Q: What are the sequences?

A: The target is a DUF4065 domain-containing protein from Mycobacteriales, possibly just one domain of it: MASVHDVAAYLVDKFGVLGTMKLEKLAYYSQAWWVARNSVPLFPEHLEAWRMGPVCPELYVCHRRQNFVDSWAWGDVDALTSVEKQHIDAIADVYGAYSGFRLGDMTHQERPWNIAMAKGQNSTIEIEDMRSFFRERDTAGA

The starting binder is a nanobody: QVQLVESGGGLVQVGGSLRLSCVVSGSDFSVSTVGWYRQAPGKRREMVADISIFGTTKYAGSVKGRFTISRDNAKKTSYLQMNNVKPEDTGVYYCRLEDYGDYWGQGTQVTVSS

Computed backbone of the complex, before any changes:
Amino acid sequence: MASVHDVAAYLVDKFGVLGTMKLEKLAYYSQAWWVARNSVPLFPEHLEAWRMGPVCPELYVCHRRQNFVDSWAWGDVDALTSVEKQHIDAIADVYGAYSGFRLGDMTHQERPWNIAMAKGQNSTIEIEDMRSFFRERDTAGA
Amino acid sequence: QVQLVESGGGLVQVGGSLRLSCVVSGSDFSVSTVGWYRQAPGKRREMVADISIFGTTKYAGSVKGRFTISRDNAKKTSYLQMNNVKPEDTGVYYCRLEDYGDYWGQGTQVTVSS
């Protein structure tokens, strides 16, 4: 199983320079869509509902007080399988044109963040809430 | 302001083909589900096809195998390829964006003639 640090390293390498708020939201969407499609998490680290959107505390402690990062020394891109890399590439293709602020605003309109936030700021965003919401969205329109 | 503009409608012979386009401006197109709907005179608007942000498609049973929905995120455009059209395909075709608002185009007329 990949770590969130391997995902972060891959994202930072792909973008070259990445805003830290955007990094957190892309890691969130990578997990959310992966668990929706595979029924298991991409990485074991938990995500929390913060005021500006989902945050992984394990990532946050490594980038706090920085607005941008150009490398991620805590992860190894070679720990990711080709299927996992293809998934992260698809996430970046869809969400990567948006600012971290806009991505955060998108999460405020989605059940996983809202369910967790209803329990209090910094509450865990549950894997099952991500799975059910994003699976439903992938098959919406029927 | 979000705008959806359908084009490509018109007269088509039974068994023929037609390609509809929906160009979107002022929205988060790449993160929105796109739908195509149609309405014949005196009937309810019905779903024809949907495409998710990662390309998962759904079709109404009446068009499955004949119509193909696609999207081009770079052009903010969805296409509906209509093949082997039938008289019952006649109607006004609308595109729809979902997920971050609910937006509709003005529609484009498709008329299938014998």
């Amino acid at each position: 199983m990949a770590s969130v640090h391997d995902v972060a390293a891959y994202l930072v390498d792909k973008f070259g320079v990445l805003g830290t708020m955007k990094l957190e939201k892309l890691a969130y969407y990578s997990q959310a869509w992966w668990v929706a499609r595979n029924s298991v998490p991409l990485f074991p680290e938990h995500l929390e509902a913060w005021r500006m959107g989902p945050v992984c505390p394990e990532l946050y402690v490594c980038h706090r007080r920085q607005n941008f990062v150009d490398s991620w020394a805590w992860g190894d891109v070679d720990a990711l399988t080709s299927v996992e890399k293809q998934h992260i590439d698809a996430i970046a293709d869809v969400y990567g044109a948006y600012s971290g602020f806009r991505l955060g605003d998108m999460t405020h309109q989605e059940r996983p963040w809202n369910i967790a936030m209803a329990k209090g700021q910094n509450s865990t965003i549950e894997i099952e809430d991500m799975r059910s919401f994003f699976r439903e969205r992938d098959t919406a329109g029927a | 302001q979000v705008q959806l503009v359908e084009s490509g409608g018109g007269l088509v012979q039974v068994g023929g083909s037609l390609r509809l386009s929906c160009v979107v401006s002022g929205s988060d197109f790449s993160v929105s589900t796109v739908g195509w709907y149609r309405q014949a005179p005196g009937k309810r608007r019905e779903m024809v096809a949907d495409i998710s942000i990662f390309g998962t498609t759904k079709y109404a049973g009446s068009v499955k195998g004949r119509f193909t929905i696609s999207r081009d995120n770079a052009k903010k455009t969805s296409y509906l390829q209509m093949n082997n059209v039938k008289p019952e395909d006649t109607g006004v075709y609308y595109c729809r964006l979902e997920d971050y608002g609910d937006y509709w185009g003005q529609g484009t007329q498709v008329t299938v003639s014998s």

Q: What is the site like?

A: Target helices present hydrophobic W33, A90, V94, Y95 and M106 alongside charged R102, R137 and D138, while loops supply Y98, E110, A140 and G141. Numbering is sequential along each chain, with no antibody scheme. Every structure, gain and loss here is a computational estimate rather than a measurement.

Q: Each round mutates the parent sequence, the best binder so far, and is compared with it. What does T33S in CDR1 do?

A: Predicted binding is weaker. Threonine grazes target R137 and A140, and serine, a methyl group shorter, reaches only R137. Such faint contacts explain little.

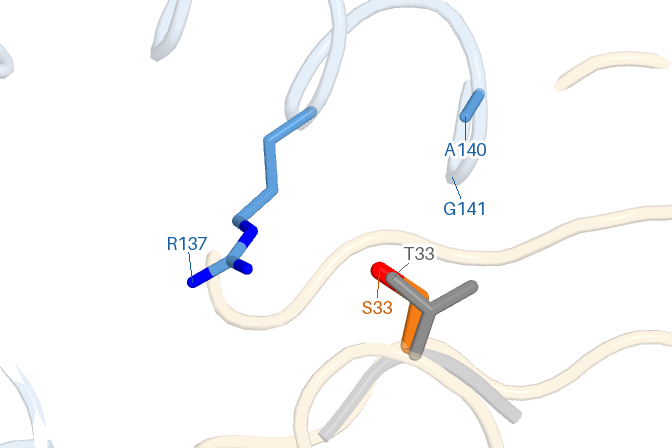
T33S is shown with target R137, A140 and G141, with the old side chain gray, the new one orange and target residues blue. The close-ups each come from a single predicted structure, whose polar contacts are dashed; a bond that most other predictions lack is treated as absent in the text.

Q: And D99N in CDR3?

A: Computed binding goes up, making this the parent sequence. Neutral asparagine gives up aspartate's salt bridge to target R137 but still rests against it and hydrogen-bonds to it through the backbone. Binder S30 also settles against target V94.

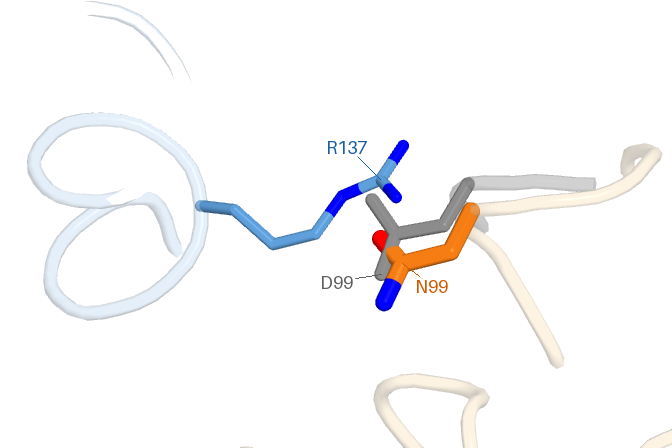
D99N is shown with target R137.

Q: What about K58H+Y100F, in CDR2 and CDR3?

A: Predicted binding is much weaker, with no reliable model of the complex. Binder K58 only brushes target G141, whereas Y100 lies against M106, Q109 and E110 and hydrogen-bonds to E110 and R137. Losing the tyrosine hydroxyl is a plausible cause, though not an isolated one.

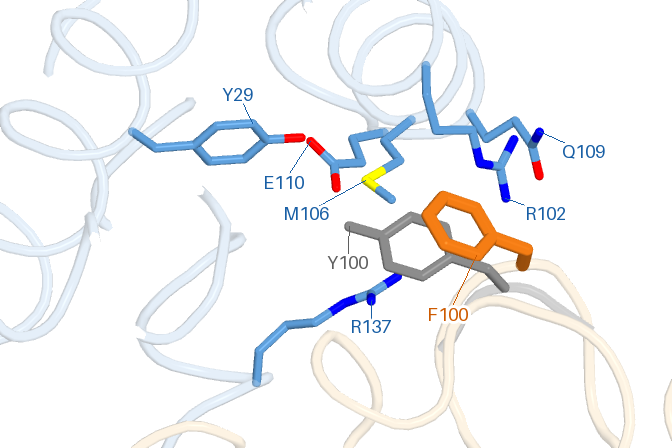
Y100F is shown with target Y29, R102, M106, Q109, E110 and R137.

Q: How does I53F+K58Q in CDR2 fare?

A: Computed binding goes down sharply, and the binder's placement is uncertain. Its I53 sits against target W33 and V94, where a rigid ring may not fit, but the glutamine could also contribute.

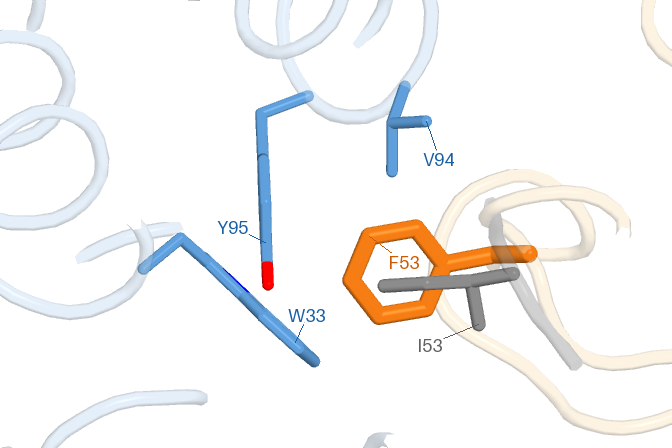
I53F, overlaid on the parent's pose, is shown with target W33, V94 and Y95.

Q: What follows from N99Y+Y100L in CDR3?

A: The pair gives weaker predicted binding. Tyrosine at 99 stays against target R137 and trades the backbone bond there for a hydrogen bond to E110. Leucine at 100 retains only the Q109 contact, so moving the tyrosine along apparently cannot replace Y100.

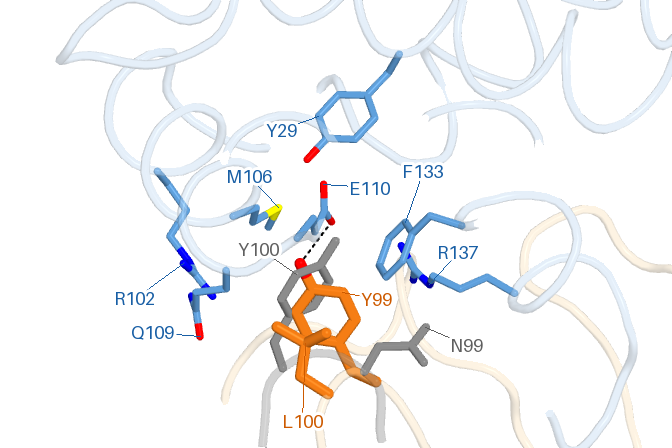
N99Y+Y100L is shown with target Y29, R102, M106, Q109, E110, F133 and R137.

Q: And F29L+S52D+I53L+F54M, across CDR1 and CDR2?

A: Computed binding goes far down, leaving no trustworthy pose. In the parent sequence, F29 skims target Y98, S52 skims D138, and I53 and F54 cover the patch around W33 and V94. Reshaping that cover or placing an acid near D138 could each hurt.

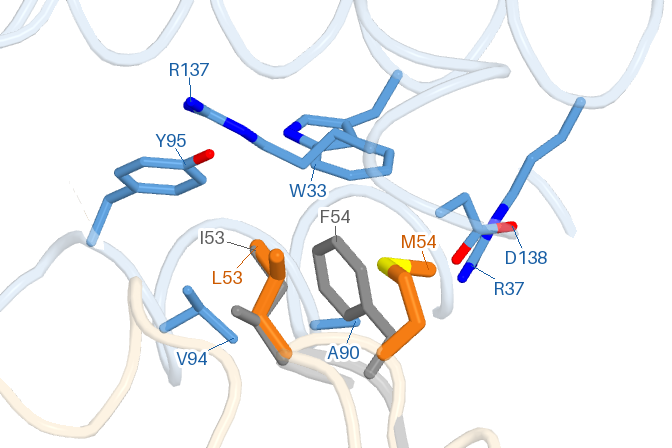
I53L+F54M, overlaid on the parent's pose, is shown with target W33, R37, A90, V94, Y95, R137 and D138.

Q: What does T33Y+E98K, in CDR1 and CDR3, do?

A: Predicted binding is about the same, so the parent sequence stays. Both positions previously just graze the target's tail. Now the tyrosine rests on A140 and G141, the lysine hydrogen-bonds to A142's backbone, and binder I53 meets R137. Binder Y100 loses its hydrogen bond to R137, perhaps cancelling those gains.

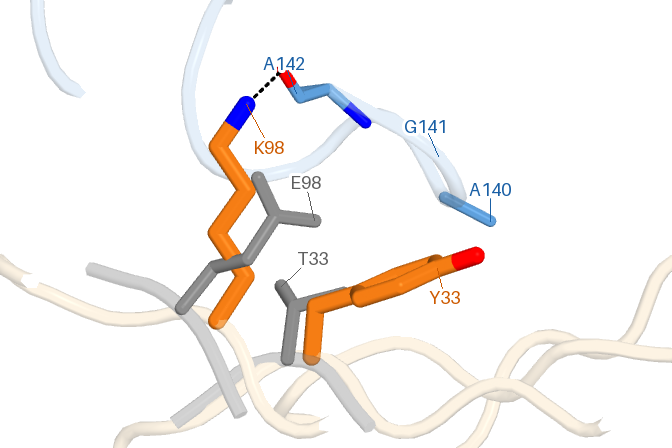
T33Y+E98K is shown with target A140, G141 and A142.

Q: How about T56D in CDR2?

A: Computed binding goes down steeply. Threonine lightly touches target D138. Aspartate forms a salt bridge with R37 but also brings its negative charge close to D138, and in this pose repulsion probably dominates.

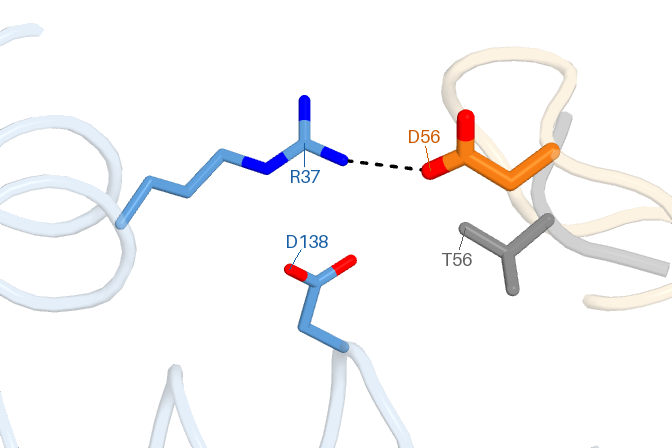
T56D is shown with target R37 and D138.

Q: And K58H+N99Y?

A: Predicted binding is far weaker, and no dependable complex emerges. Binder N99's backbone bond to target R137 may be disturbed, as with the earlier tyrosine there. K58 hardly touches the target, yet every variant replacing it so far fares badly, always alongside another mutation.

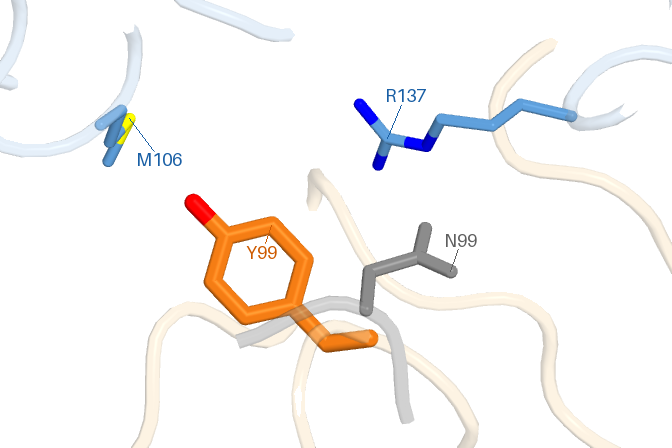
N99Y is shown with target M106 and R137.

Q: What happens with F54W in CDR2?

A: Down goes computed binding. Tryptophan keeps phenylalanine's contacts with target W33, A90, I91 and V94 and adds R37, so the contacts do not explain the loss.

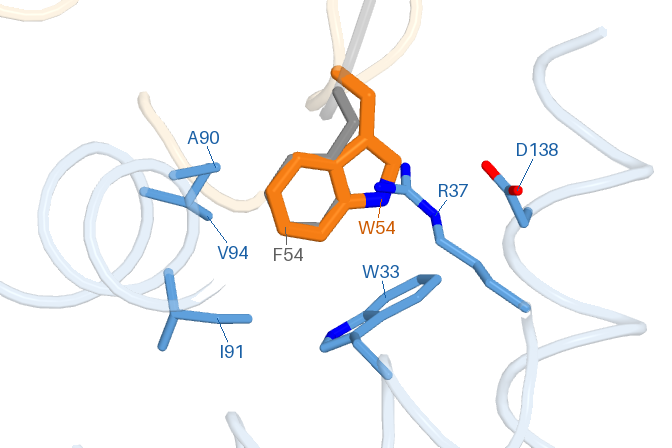
F54W is shown with target W33, R37, A90, I91, V94 and D138.

Q: And D28Y in CDR1?

A: Predicted binding is stronger, and the mutation is kept. Aspartate touches target Y98 and M106 and forms a salt bridge with R102. Tyrosine instead lies against R102 and M106, with a backbone hydrogen bond to Y98. A ring likely suits those long side chains better. Binder D50 also gains a hydrogen bond to the backbone of target G141.

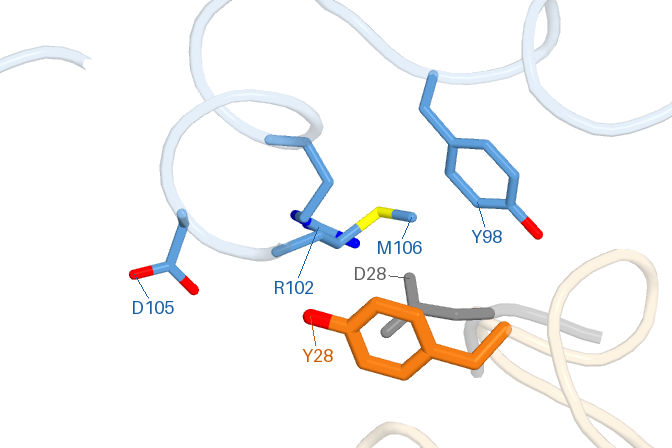
D28Y is shown with target Y98, R102, D105 and M106.

Q: What about S52A+I53V in CDR2?

A: Computed binding goes up, and both enter the parent sequence. Alanine extends serine's light contact with target R137 and D138 to T139 and A140, while valine keeps W33 and V94 but loses Y95. Binder Y100 now leans on R137, as N99 loses a hydrogen bond to it. Smaller side chains may let the loop settle closer, though neither can be credited alone.

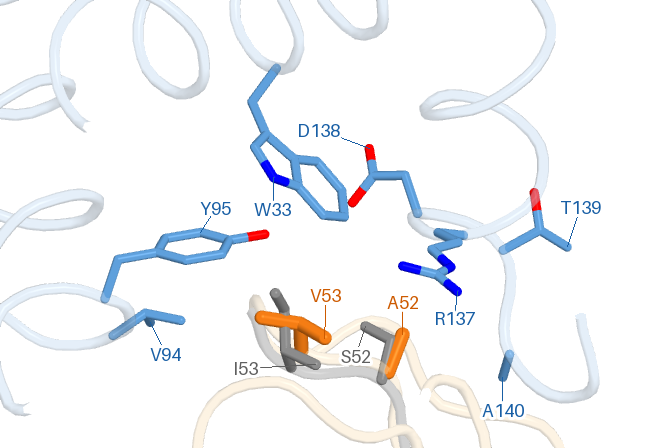
S52A+I53V is shown with target W33, V94, Y95, R137, D138, T139 and A140.

Q: How does Y28S+V53R+K58R+Y100I, spanning all three CDRs, fare?

A: Predicted binding is much weaker, without a credible pose. The binder loses both tyrosines that flank target M106 and puts a charge where valine meets hydrophobic W33 and V94. Any of these could matter, as could replacing K58 near target A140.

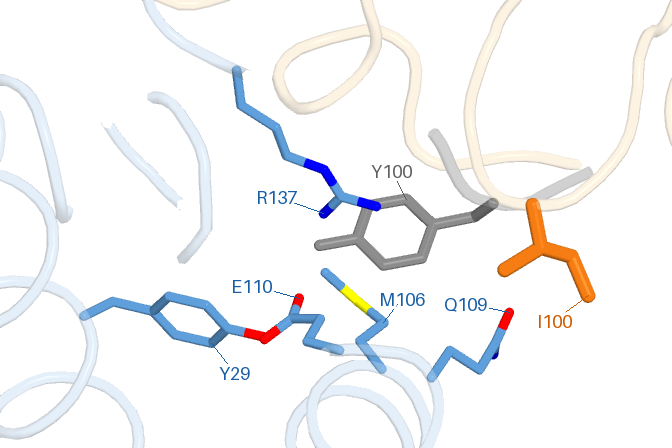
Y100I, overlaid on the parent's pose, is shown with target Y29, M106, Q109, E110 and R137.

Q: And F54Y?

A: Computed binding goes down heavily, and the pose is unresolved. Phenylalanine nestles among target W33, R37, A90, I91 and V94. This largely nonpolar patch may offer an added hydroxyl neither room nor a partner.

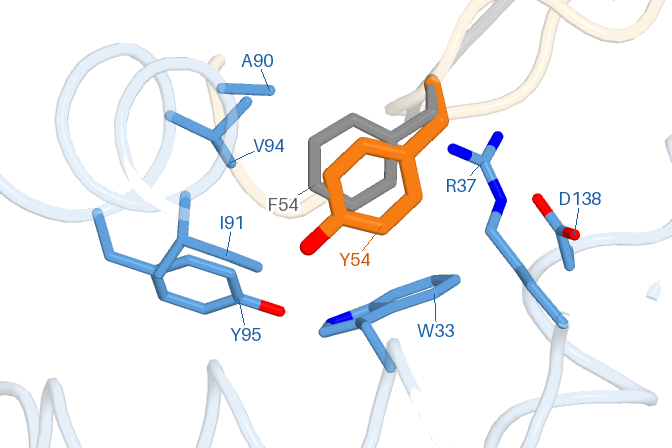
F54Y, overlaid on the parent's pose, is shown with target W33, R37, A90, I91, V94, Y95 and D138.

Q: What about F54N?

A: Predicted binding is far weaker, again with no firm placement. A small polar amide presumably cannot cover the same patch as the ring does.

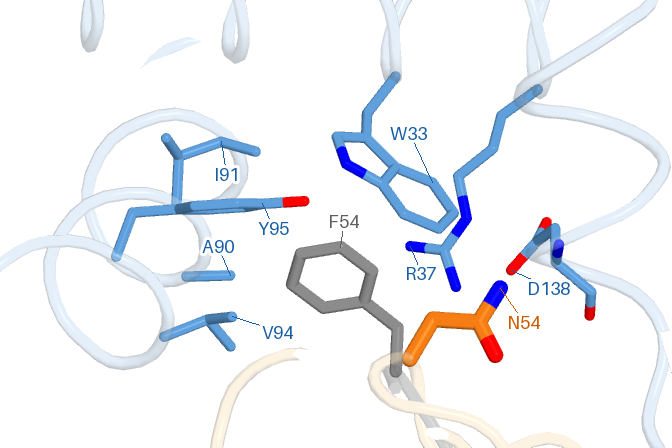
F54N, overlaid on the parent's pose, is shown with target W33, R37, A90, I91, V94, Y95 and D138.

Q: What does N99D do?

A: Computed binding goes down. Aspartate keeps asparagine's packing and backbone bond with target R137 and restores the salt bridge. The contacts do not account for this, though the cost of stripping water from a charge might.

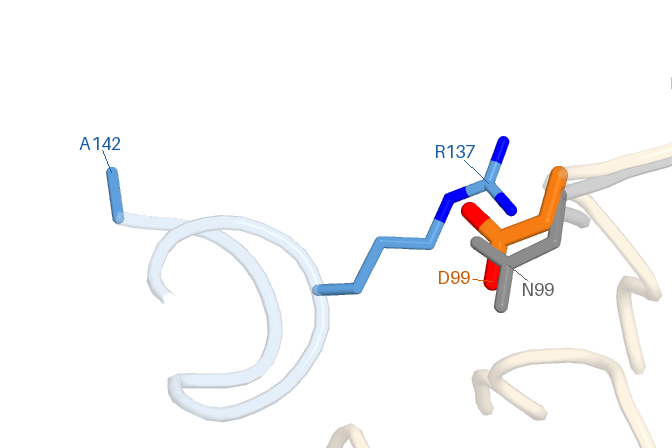
N99D is shown with target R137 and A142.

Q: And V53I+F54W+T56D+E98K, in CDR2 and CDR3?

A: Predicted binding is stronger, and all four are kept. Isoleucine touches target W33 and Y95 rather than W33 and V94, and tryptophan covers the same residues as phenylalanine. Position 56 shifts its hydrogen bond from the backbone of target D138 to that of A140, perhaps escaping the earlier repulsion. Position 98 has no lasting contact before or after. Binder K58 settles on A140, while V31 leaves V94. F54W and T56D each lose alone in an earlier parent sequence, so context evidently matters, and no single mutation earns the credit.

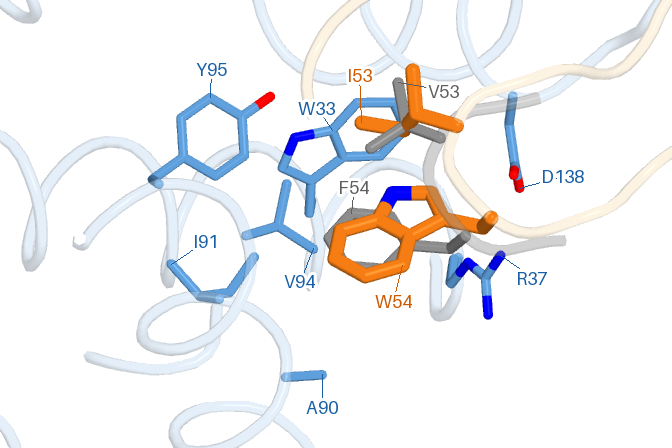
V53I+F54W is shown with target W33, R37, A90, I91, V94, Y95 and D138.

Q: Which design is best overall?

A: This last one, D28Y+S52A+F54W+T56D+E98K+D99N relative to the start, has much stronger predicted binding and a confidently modelled interface: QVQLVESGGGLVQVGGSLRLSCVVSGSYFSVSTVGWYRQAPGKRREMVADIAIWGDTKYAGSVKGRFTISRDNAKKTSYLQMNNVKPEDTGVYYCRLKNYGDYWGQGTQVTVSS

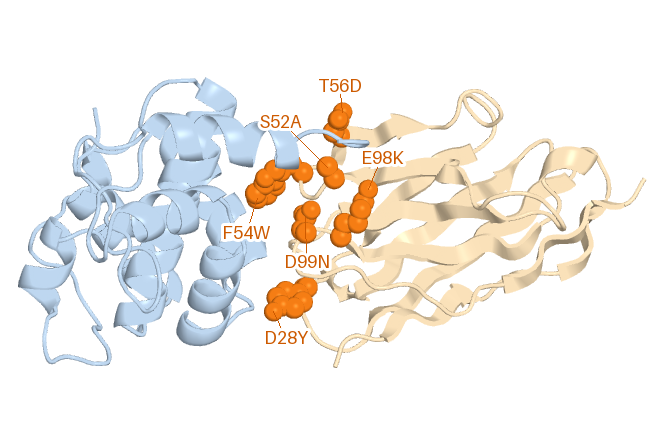
The final complex is shown with the target pale blue, the binder pale orange and side chains differing from the start as orange spheres.

Q: What does this target want from a binder?

A: The predictions favor a branched aliphatic residue at binder position 53 and a hydrophobic ring at 54, covering target W33 and its neighbors. They favor tyrosine at 28 against R102 and M106, and neutral asparagine at 99 beside R137, each over a salt-bridging aspartate. Every retained design keeps Y100, which bonds to E110 and R137, and S30 and V31 near target Y98. Binder D50, A52, D56 and K58 line the target's tail at A140 and G141.

The predictions disfavor tyrosine or asparagine at 54 and an acid pointing at target D138. Replacing K58 or Y100 also looks risky, although that evidence comes only from combined mutations.